Target, a putative nucleotidyltransferase from Thermobacillus: MPERILARLQALCSDTPALERLVLFGSRAKGTHKYNSDIDLAAYWNGKPPADFHSRVDDAVELYSFDLVDANAVANPLLREEIEKYGVVLYEKERQEE

Starting antibody Fv: VH: EVQLVQSGPELKKPGASVKVSCKASGYTFKYYPINWVRQAPGQGLEWMGWILIRSGDPTYADDFKGRFVFSLDTSVSTAYLQISSLKAEDTAVYYCERNYILYNWGQGTLVTVSS VL: DIQVTQSPSSLSASVGDRVTITCITSTDVSFPLNWYQQKPGKVPKLLISGISLLRPGVPSRFSGSGSGTDFTLTISSLQPEDVATYYCLQKDGPLLTFGQGTKVEIK

Predicted structure:
């Protein structure tokens, strides 16, 4: 994934208070992707996802195709393993105080 | 506040076993893996592996397949590192860490293996 | 086997100098690389995640960049409190690998 696209995604994540973590999974996380492969993203939410998040991700990834899944709702064990074990964390919210 | 509190220093003889604990608090334990990282005196950081809490599935780096066992007690939000058949070269500080990006570190546990 | 080569292994520089640390990763992954600082006697601290994302509370003199297999950590103006060992971290599949470390000292 190009450094520009990564930076745009990370900036979006930093500006999204309800987002706890964004994980890249699938072929791009494993290094088996082709140039035109989808950007497979899993989002971990604290609370309700913003209604505009999907469209803002679409803007951030420019011409790349993407899939966005709600990681909190994943029930398929194979998909969960892809995200948890092989996934690459692009953003994790820092917790300073509770 | 996220905290990882490790058990205290251990002094062991070669051939013994040790079990280091890492008690987590301030977050939902099952959503974050626990990593183990070793640092021998004067040496760099070595990632030993991790354990996924939800599945209990450990992954070990190649050099740590064998005498090193990761385990969990989810009822008390605690991860464990057990080292069997201790050798002098196992003398090190052992860190636990919560997170896929190694952000929240325990204070470290010194294990000294000496005759 | 994943190989992560960090250079230099040590360096000595004056306060105010620009310091550059390089990490060469294996060519099999397009992976965002993390940088850690470990001061003597302290636990490691994450400075930069995802190649260039500066963590909150980290001074702006630290920056990260890179692409492909070549990644750098830069300290634009070295300060006395930056005396530490610095590590890069790569993930490939389920495996994590630290670089060997770069010890930074003041002349």
């Amino acid at each position: 994934m190009p450094e520009r696209i990564l930076a745009r995604l990370q900036a979006l994540c930093s500006d999204t208070p309800a987002l706890e973590r964004l994980v890249l999974f699938g072929s791009r996380a494993k290094g088996t992707h082709k140039y035109n492969s989808d950007i497979d993203l899993a989002a971990y939410w604290n609370g309700k996802p913003p209604a505009d998040f999907h469209s803002r991700v679409d803007d951030a990834v420019e011409l790349y195709s993407f899939d966005l899944v709600d990681a909190n709702a994943v029930a398929n064990p194979l998909l969960r393993e892809e995200i948890e074990k092989y996934g690459v964390v692009l953003y994790e919210k820092e917790r300073q105080e509770e | 506040e996220v905290q990882l509190v490790q058990s205290g220093p251990e002094l062991k003889k070669p051939g013994a076993s040790v079990k280091v604990s890492c008690k987590a608090s301030g977050y939902t334990f099952k959503y974050y893996p626990i990593n183990w990282v070793r640092q021998a005196p004067g040496q760099g950081l070595e990632w030993m592996g991790w354990i996924l809490i939800r599945s209990g599935d450990p992954t070990y780096a190649d050099d740590f397949k064998g005498r090193f066992v990761f385990s969990l007690d989810t009822s008390v939000s605690t991860a464990y590192l057990q080292i069997s058949s201790l050798k002098a070269e196992d003398t090190a500080v052992y860190y636990c860490e919560r997170n896929y990006i190694l952000y929240n570190w325990g204070q470290g546990t010194l294990v000294t293996v000496s005759s | 086997d994943i190989q992560v080569t960090q250079s230099p292994s040590s360096l000595s520089a004056s306060v105010g100098d620009r310091v550059t640390i390089t990490c060469i990763t294996s060519t099999d992954v397009s992976f965002p690389l993390n940088w850690y600082q470990q001061k003597p006697g302290k636990v490691p601290k994450l400075l930069i995640s995802g190649i260039s994302l500066l963590r909150p509370g980290v001074p702006s003199r630290f920056s990260g960049s890179g692409s492909g297999t070549d990644f750098t950590l830069t300290i634009s103006s070295l300060q006395p409190e930056d005396v530490a060992t610095y590590y890069c971290l790569q993930k490939d599949g389920p495996l994590l690998t630290f670089g060997q470390g770069t010890k930074v000292e003041i002349k």

The site centres on the target's strand residues Arg21 and Val88 to Glu92, flanked by helical Glu84, Lys85 and Tyr86 and by Glu94 in a loop. Numbering runs sequentially along each chain. All structures and verdicts on binding come from computed models of the interface, not from measurement.

## Design 1

What happens with aspartate in place of heavy-chain Leu52 and serine in place of light-chain Arg55?

Prediction: The modelled interface deteriorates sharply, with no reliable pose. Arg55 forms a salt bridge with target Glu94 and a hydrogen bond to the Glu92 backbone, which short, neutral serine probably cannot replace. Leu52 only grazes target Glu84 and Lys85. The starting antibody remains the working design.

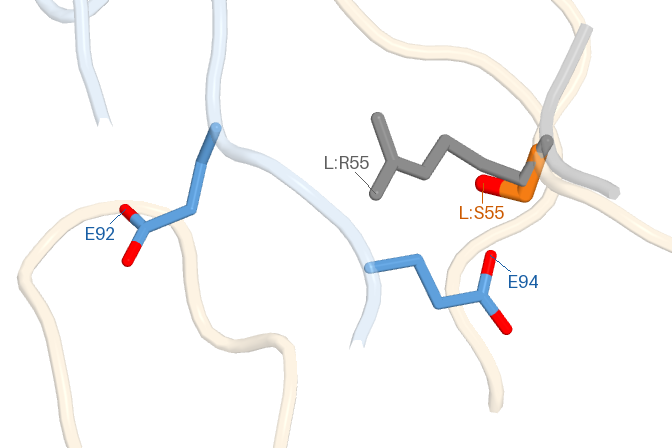
Serine (orange) in place of light-chain Arg55 (gray), overlaid on the earlier pose, with target Glu92 and Glu94 (blue). Here and below, any dashes link polar atoms that lie close in one sampled model; a bond that most other predictions lack is treated as absent in the text.

## Design 2

What about arginine in place of heavy-chain Asp57 and phenylalanine in place of heavy-chain Tyr103?

Prediction: The pair is expected to hurt badly and is dropped. No dependable pose emerges, but arginine would turn Asp57's salt bridge with target Lys85 into repulsion, and phenylalanine lacks the hydroxyl that Tyr103 offers target Glu94.

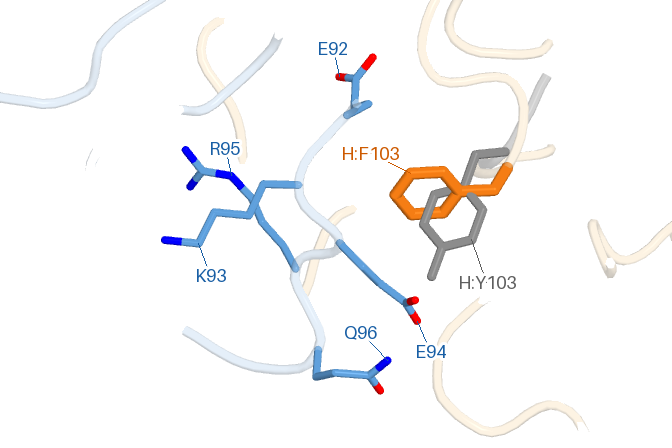
Phenylalanine in place of heavy-chain Tyr103, overlaid on the earlier pose, with target Glu92 to Gln96.

## Design 3

How does aspartate in place of heavy-chain Thr59 fare with tyrosine in place of light-chain Arg55?

Prediction: It scores far below the working design, which stays. Thr59 merely brushes target Lys85. The new pose is uncertain, but this second setback without Arg55 suggests that its positive charge matters beside target Glu94.

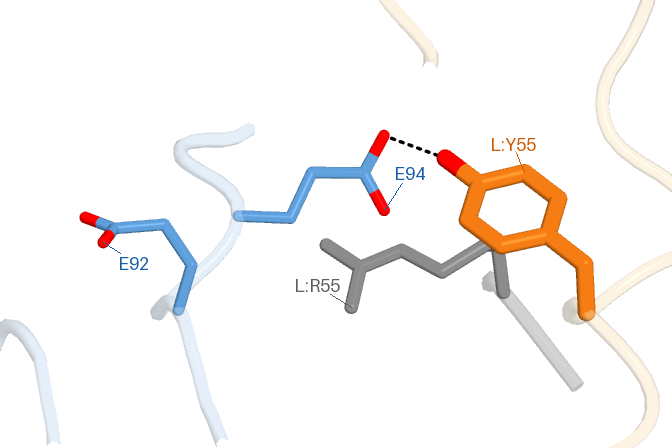
Tyrosine in place of light-chain Arg55, with target Glu92 and Glu94.

## Design 4

What follows from leucine in place of both light-chain Phe31 and light-chain Asp92?

Prediction: The pair is predicted to improve binding and becomes the working design. Phe31 rests on target Val88, whereas Leu31 meets Ala29. Asp92 has no lasting contact, whereas Leu92 lies against target Lys30, plausibly along its hydrocarbon stem. Light-chain Ser30, Ile51 and Lys91 also gain packing on target Met1, Leu6 and Val88, respectively, suggesting that the whole light chain seats better.

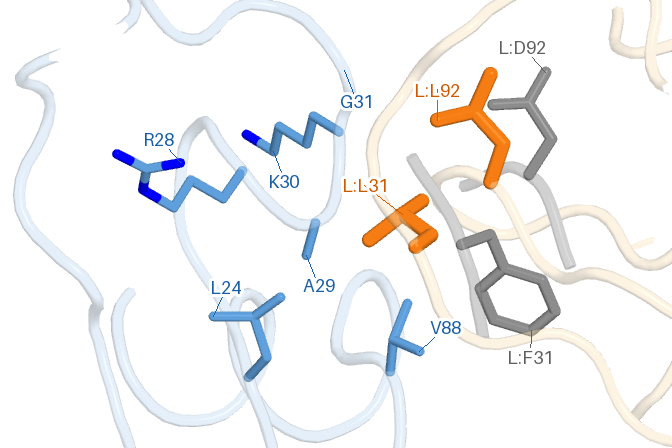
Leucines in place of light-chain Phe31 and Asp92, with target Ala29, Lys30 and Val88.

## Design 5

What do tyrosine in place of heavy-chain Asp57 and methionine in place of light-chain Gly50 do?

Prediction: They are expected to reduce affinity and are not kept. Tyr57 gives up the salt bridge and hardly reaches target Lys85. Gly50 skims target Leu6 and Gln10; Met50 packs against Val88, but light-chain contacts with target Met1, Leu6 and Leu90 disappear, perhaps because the added bulk displaces neighbouring loops.

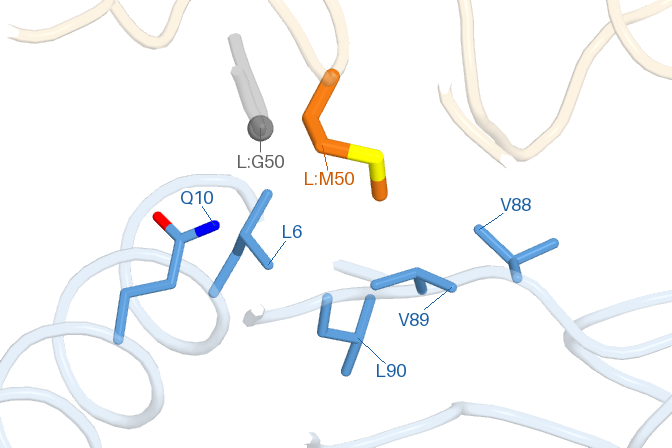
Methionine in place of light-chain Gly50, with target Leu6, Gln10 and Val88.

## Design 6

What comes of lysine in place of heavy-chain Tyr103 and methionine in place of light-chain Pro94?

Prediction: The modelled interface deteriorates severely, so neither stays. Tyr103 lies against target Glu94, and Pro94 against target Lys85 and Tyr86. Lysine might seem to suit glutamate, but both rings are lost, and without a trustworthy pose the cause is unclear.

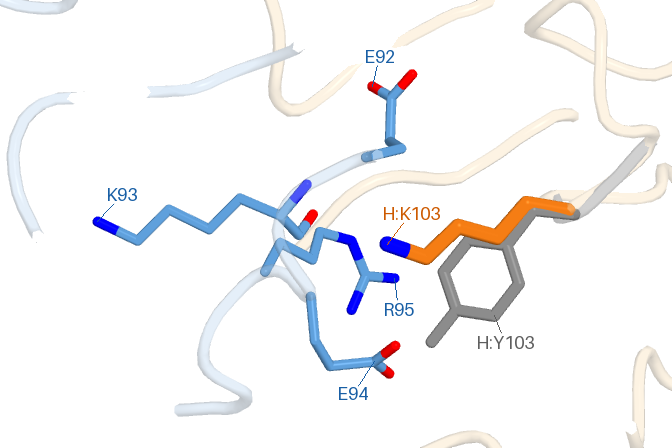
Lysine in place of heavy-chain Tyr103, overlaid on the earlier pose, with target Glu92 to Arg95.

## Design 7

What is the effect of serine in place of heavy-chain Tyr100 and histidine in place of heavy-chain Asn104?

Prediction: It scores about level with the working design, which is retained. Tyr100 packs against target Arg21 and Val89, while serine only grazes Val89. Neither residue at 104 holds a contact. Heavy-chain Trp50 gains packing on target Glu84, possibly offsetting the missing ring.

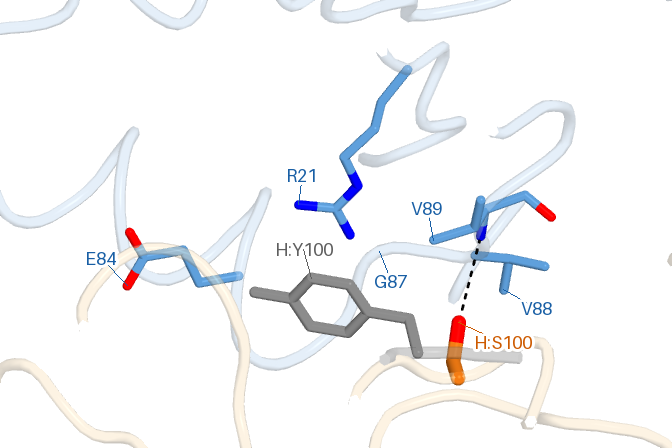
Serine in place of heavy-chain Tyr100, with target Arg21, Glu84 and Val89.

## Design 8

How do methionine in place of light-chain Ile51 and lysine in place of light-chain Gly93 perform?

Prediction: They are predicted to impair binding greatly and are set aside. Ile51 touches target Leu6, and Gly93 makes a backbone-to-backbone hydrogen bond with target Ala29. The variant has no credible pose; so close an approach may leave no room for lysine.

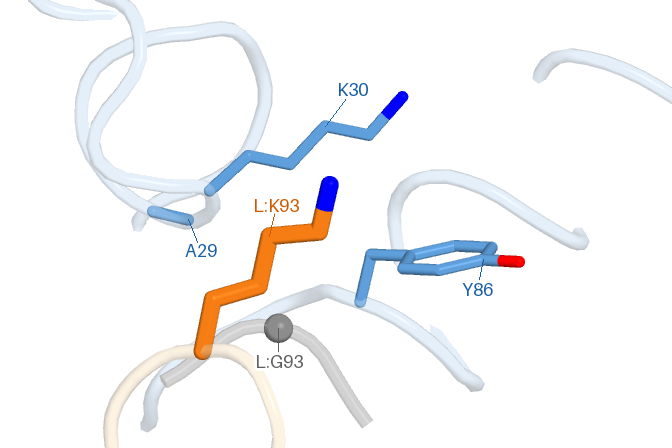
Lysine in place of light-chain Gly93, overlaid on the earlier pose, with target Ala29, Lys30 and Tyr86.

## Design 9

What happens with phenylalanine in place of heavy-chain Tyr100 and threonine in place of light-chain Ile51?

Prediction: The modelled interface improves, and both enter the working design. Phe100 keeps tyrosine's contacts with target Arg21 and Val89 and adds Glu84, while Thr51 largely withdraws from target Leu6. A ring without a hydroxyl may sit more snugly here, though neither substitution is tested alone.

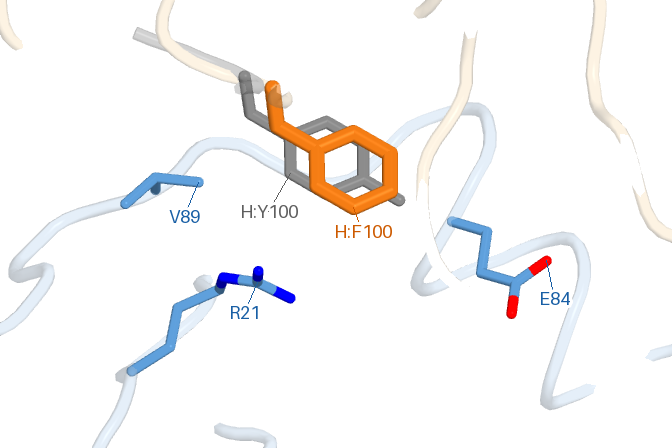
Phenylalanine in place of heavy-chain Tyr100, with target Arg21, Glu84 and Val89.

## Design 10

What about phenylalanine in place of light-chain Leu53 and leucine in place of light-chain Gly93?

Prediction: A steep loss of affinity is expected, and the pair is discarded. Leu53 fits against target Gln10 and Tyr91, and Gly93 bonds to the target's Ala29 backbone. Either enlargement could cause crowding, but the pose is too uncertain to tell.

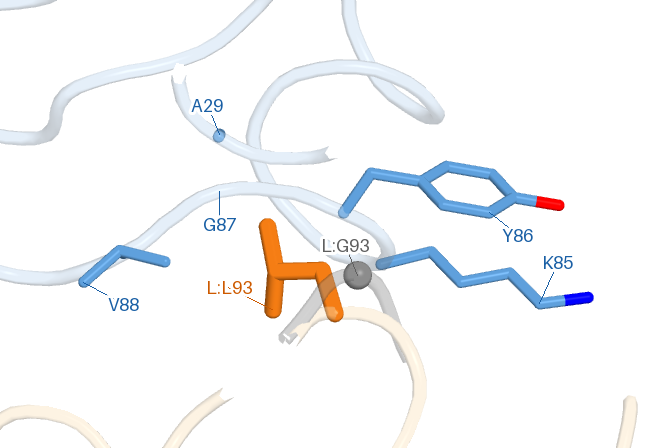
Leucine in place of light-chain Gly93, overlaid on the earlier pose, with target Ala29 and Lys85 to Val88.

## Design 11

How does threonine in place of heavy-chain Arg98 combine with tryptophan in place of light-chain Pro94?

Prediction: The design scores far below the working design and is dropped. No reliable pose is found. Arg98 has no persistent target contact at this stage, though it could support its loop. Compact, rigid Pro94 may fit target Lys85 and Tyr86 in a way that neither methionine nor tryptophan can.

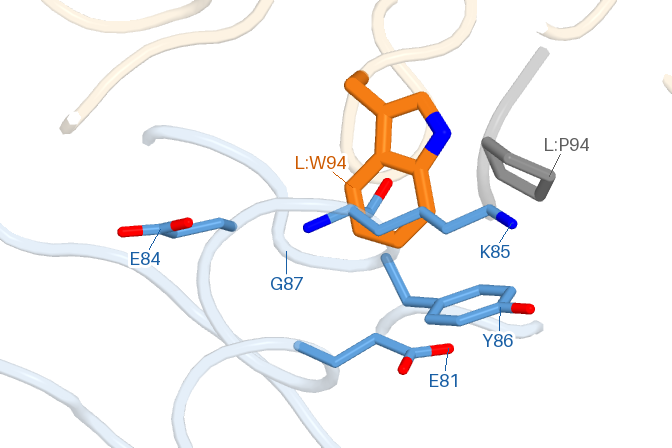
Tryptophan in place of light-chain Pro94, overlaid on the earlier pose, with target Lys85 and Tyr86.

## Design 12

What follows from glycine in place of heavy-chain Leu52 and histidine in place of heavy-chain Arg54?

Prediction: These substitutions are expected to hurt considerably and are not adopted. Glycine loses Leu52's packing on target Lys85. His54 still touches target Arg80 and eases the like-charge pairing there, but forfeits the salt bridge to Glu84, and the pose shifts. The lost contacts apparently outweigh that relief.

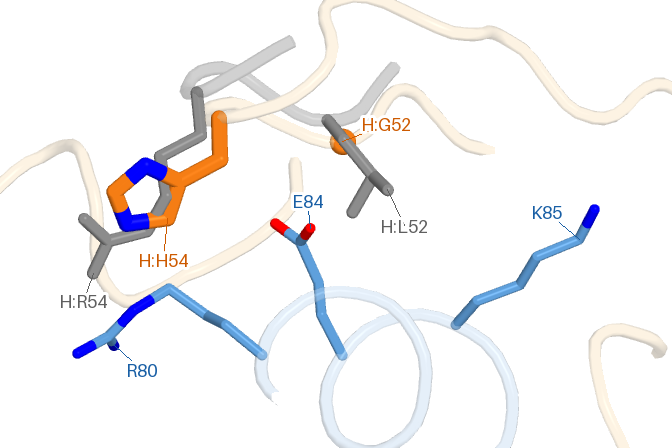
Glycine and histidine in place of heavy-chain Leu52 and Arg54, with target Arg80, Glu84 and Lys85.

## Design 13

What if phenylalanine returns in place of light-chain Leu31 and aspartate in place of light-chain Leu92?

Prediction: The reversal is predicted to impair binding heavily, so the leucines stay. Phe31 keeps target Val88 but trades Ala29 for Met1 and Leu6, while Asp92 loses target Lys30. Despite new heavy-chain contacts, the backbone hydrogen bonds from light-chain Ser30 to target Met1 and from light-chain Gly93 to target Ala29 vanish. The leucine pair probably helps align those backbones.

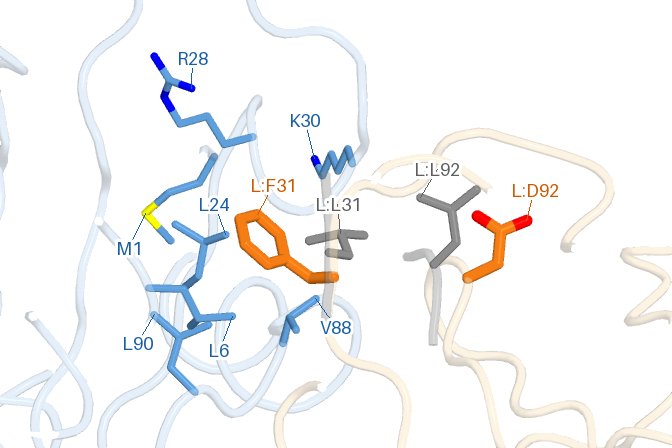
Phenylalanine and aspartate in place of light-chain Leu31 and Leu92, with target Met1, Leu6, Lys30 and Val88.

## Design 14

What do serine in place of light-chain Thr51 and isoleucine in place of light-chain Gly93 do?

Prediction: The modelled interface deteriorates drastically, and the working design stands. The pose is unresolved, but Thr51 has little contact with target Leu6 to lose. Suspicion falls on position 93, where all three side chains tried could obstruct the backbone bond to target Ala29.

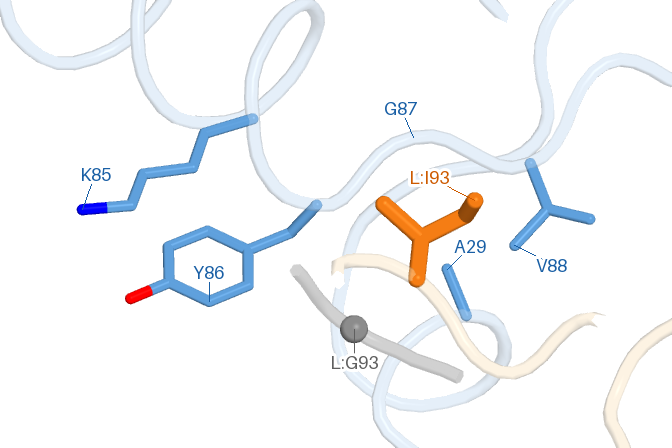
Isoleucine in place of light-chain Gly93, with target Ala29 and Lys85 to Val88.

## Design 15

What comes of lysine in place of heavy-chain Phe100 and glutamine in place of light-chain Gly50?

Prediction: Affinity is expected to fall sharply, and neither is kept. No convincing pose forms. Lysine would exchange a ring packed against target Arg21, Glu84 and Val89 for a positive charge near Arg21. Glutamine could crowd the hydrogen bond from Gly50's backbone to target Gln10.

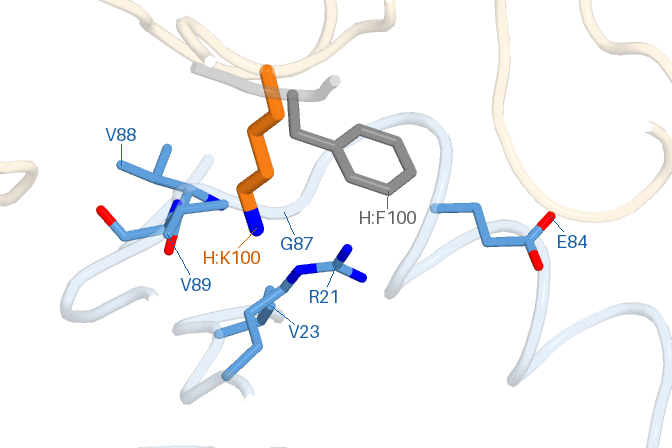
Lysine in place of heavy-chain Phe100, overlaid on the earlier pose, with target Arg21, Glu84 and Val89.

## Design 16

How do glutamate in place of light-chain Pro56 and serine in place of light-chain Leu92 fare?

Prediction: They score far below the working design and are dropped. Glu56 touches target Glu94, as proline does, and hydrogen-bonds to Gln96, but brings two negative charges together. Ser92 scarcely reaches target Lys30. The pose moves, shedding contacts with target Arg21, Val88 and Gln10; repulsion and lost packing may both contribute.

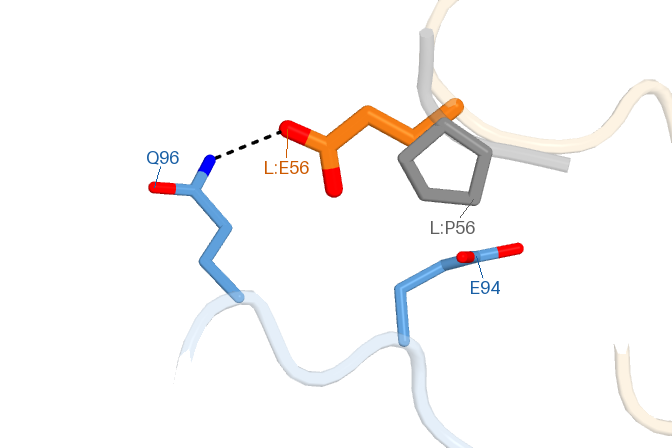
Glutamate in place of light-chain Pro56, with target Glu94 and Gln96.

## Design 17

What is the effect of aspartate in place of heavy-chain Tyr31 and tryptophan in place of heavy-chain Phe100?

Prediction: The pair is expected to enhance affinity and is carried forward. Trp100 preserves the packing on target Arg21, Glu84 and Val89 and adds a hydrogen bond to the Glu84 backbone, presumably through its indole NH. Heavy-chain Glu1 also gains contact with target Glu98. Neither residue at 31 holds a contact, making tryptophan the likelier, though unproven, contributor.

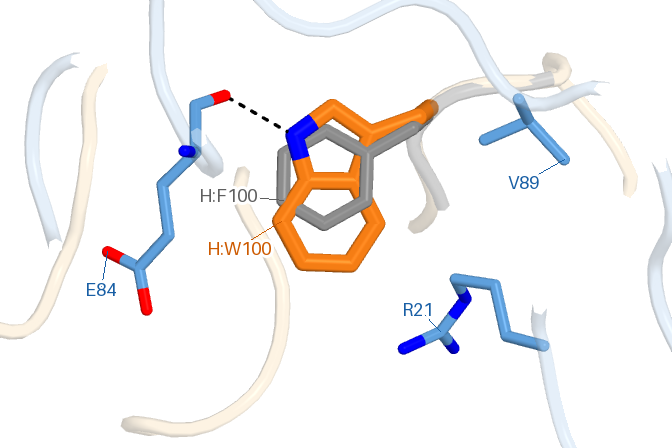
Tryptophan in place of heavy-chain Phe100, with target Arg21, Glu84 and Val89.

## What the target wants

Design 17 is the best overall, scoring far above the start with a confidently modelled interface. It carries heavy-chain Asp31 and Trp100 and light-chain Leu31, Thr51 and Leu92.

Final sequence: VH: EVQLVQSGPELKKPGASVKVSCKASGYTFKDYPINWVRQAPGQGLEWMGWILIRSGDPTYADDFKGRFVFSLDTSVSTAYLQISSLKAEDTAVYYCERNWILYNWGQGTLVTVSS VL: DIQVTQSPSSLSASVGDRVTITCITSTDVSLPLNWYQQKPGKVPKLLISGTSLLRPGVPSRFSGSGSGTDFTLTISSLQPEDVATYYCLQKLGPLLTFGQGTKVEIK

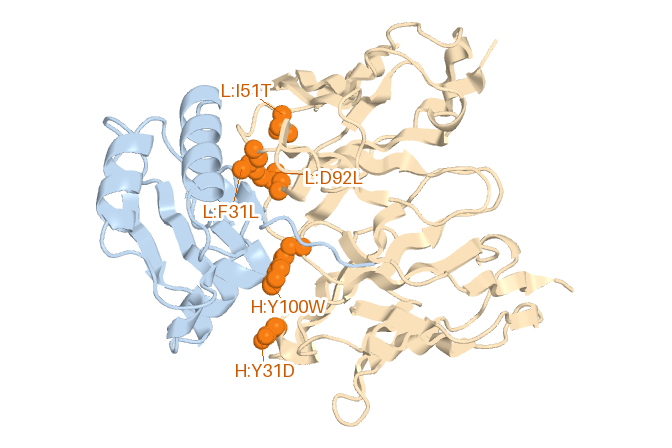
The final complex, target pale blue and binder pale orange, with side chains that differ from the start as orange spheres.

Because every design pairs two substitutions, individual preferences are inferences. In the heavy chain, the predictions favor an aromatic ring at 100, ideally tryptophan, against target Arg21, Glu84 and Val89, although serine appears tolerated. They also favor complementary charges along the adjoining helix: Arg54 for target Glu84 and Asp57 for target Lys85, with Leu52 packing alongside. Tyr103 seems worth keeping near the target's acidic tail.

In the light chain, they favor leucines at 31 and 92 against target Ala29, Val88 and Lys30, Arg55 at the target's Glu92 backbone, and compact Pro94 on target Lys85 and Tyr86. Lys91, never varied, bonds to the target's backbone at Lys85 and Gly87.

The predictions weigh against adding side chains at light-chain Gly50 and Gly93, whose backbones bond to target Gln10 and Ala29, against breaking the helix salt bridges, and against introducing like charges beside target Arg21, Lys85 or Glu94.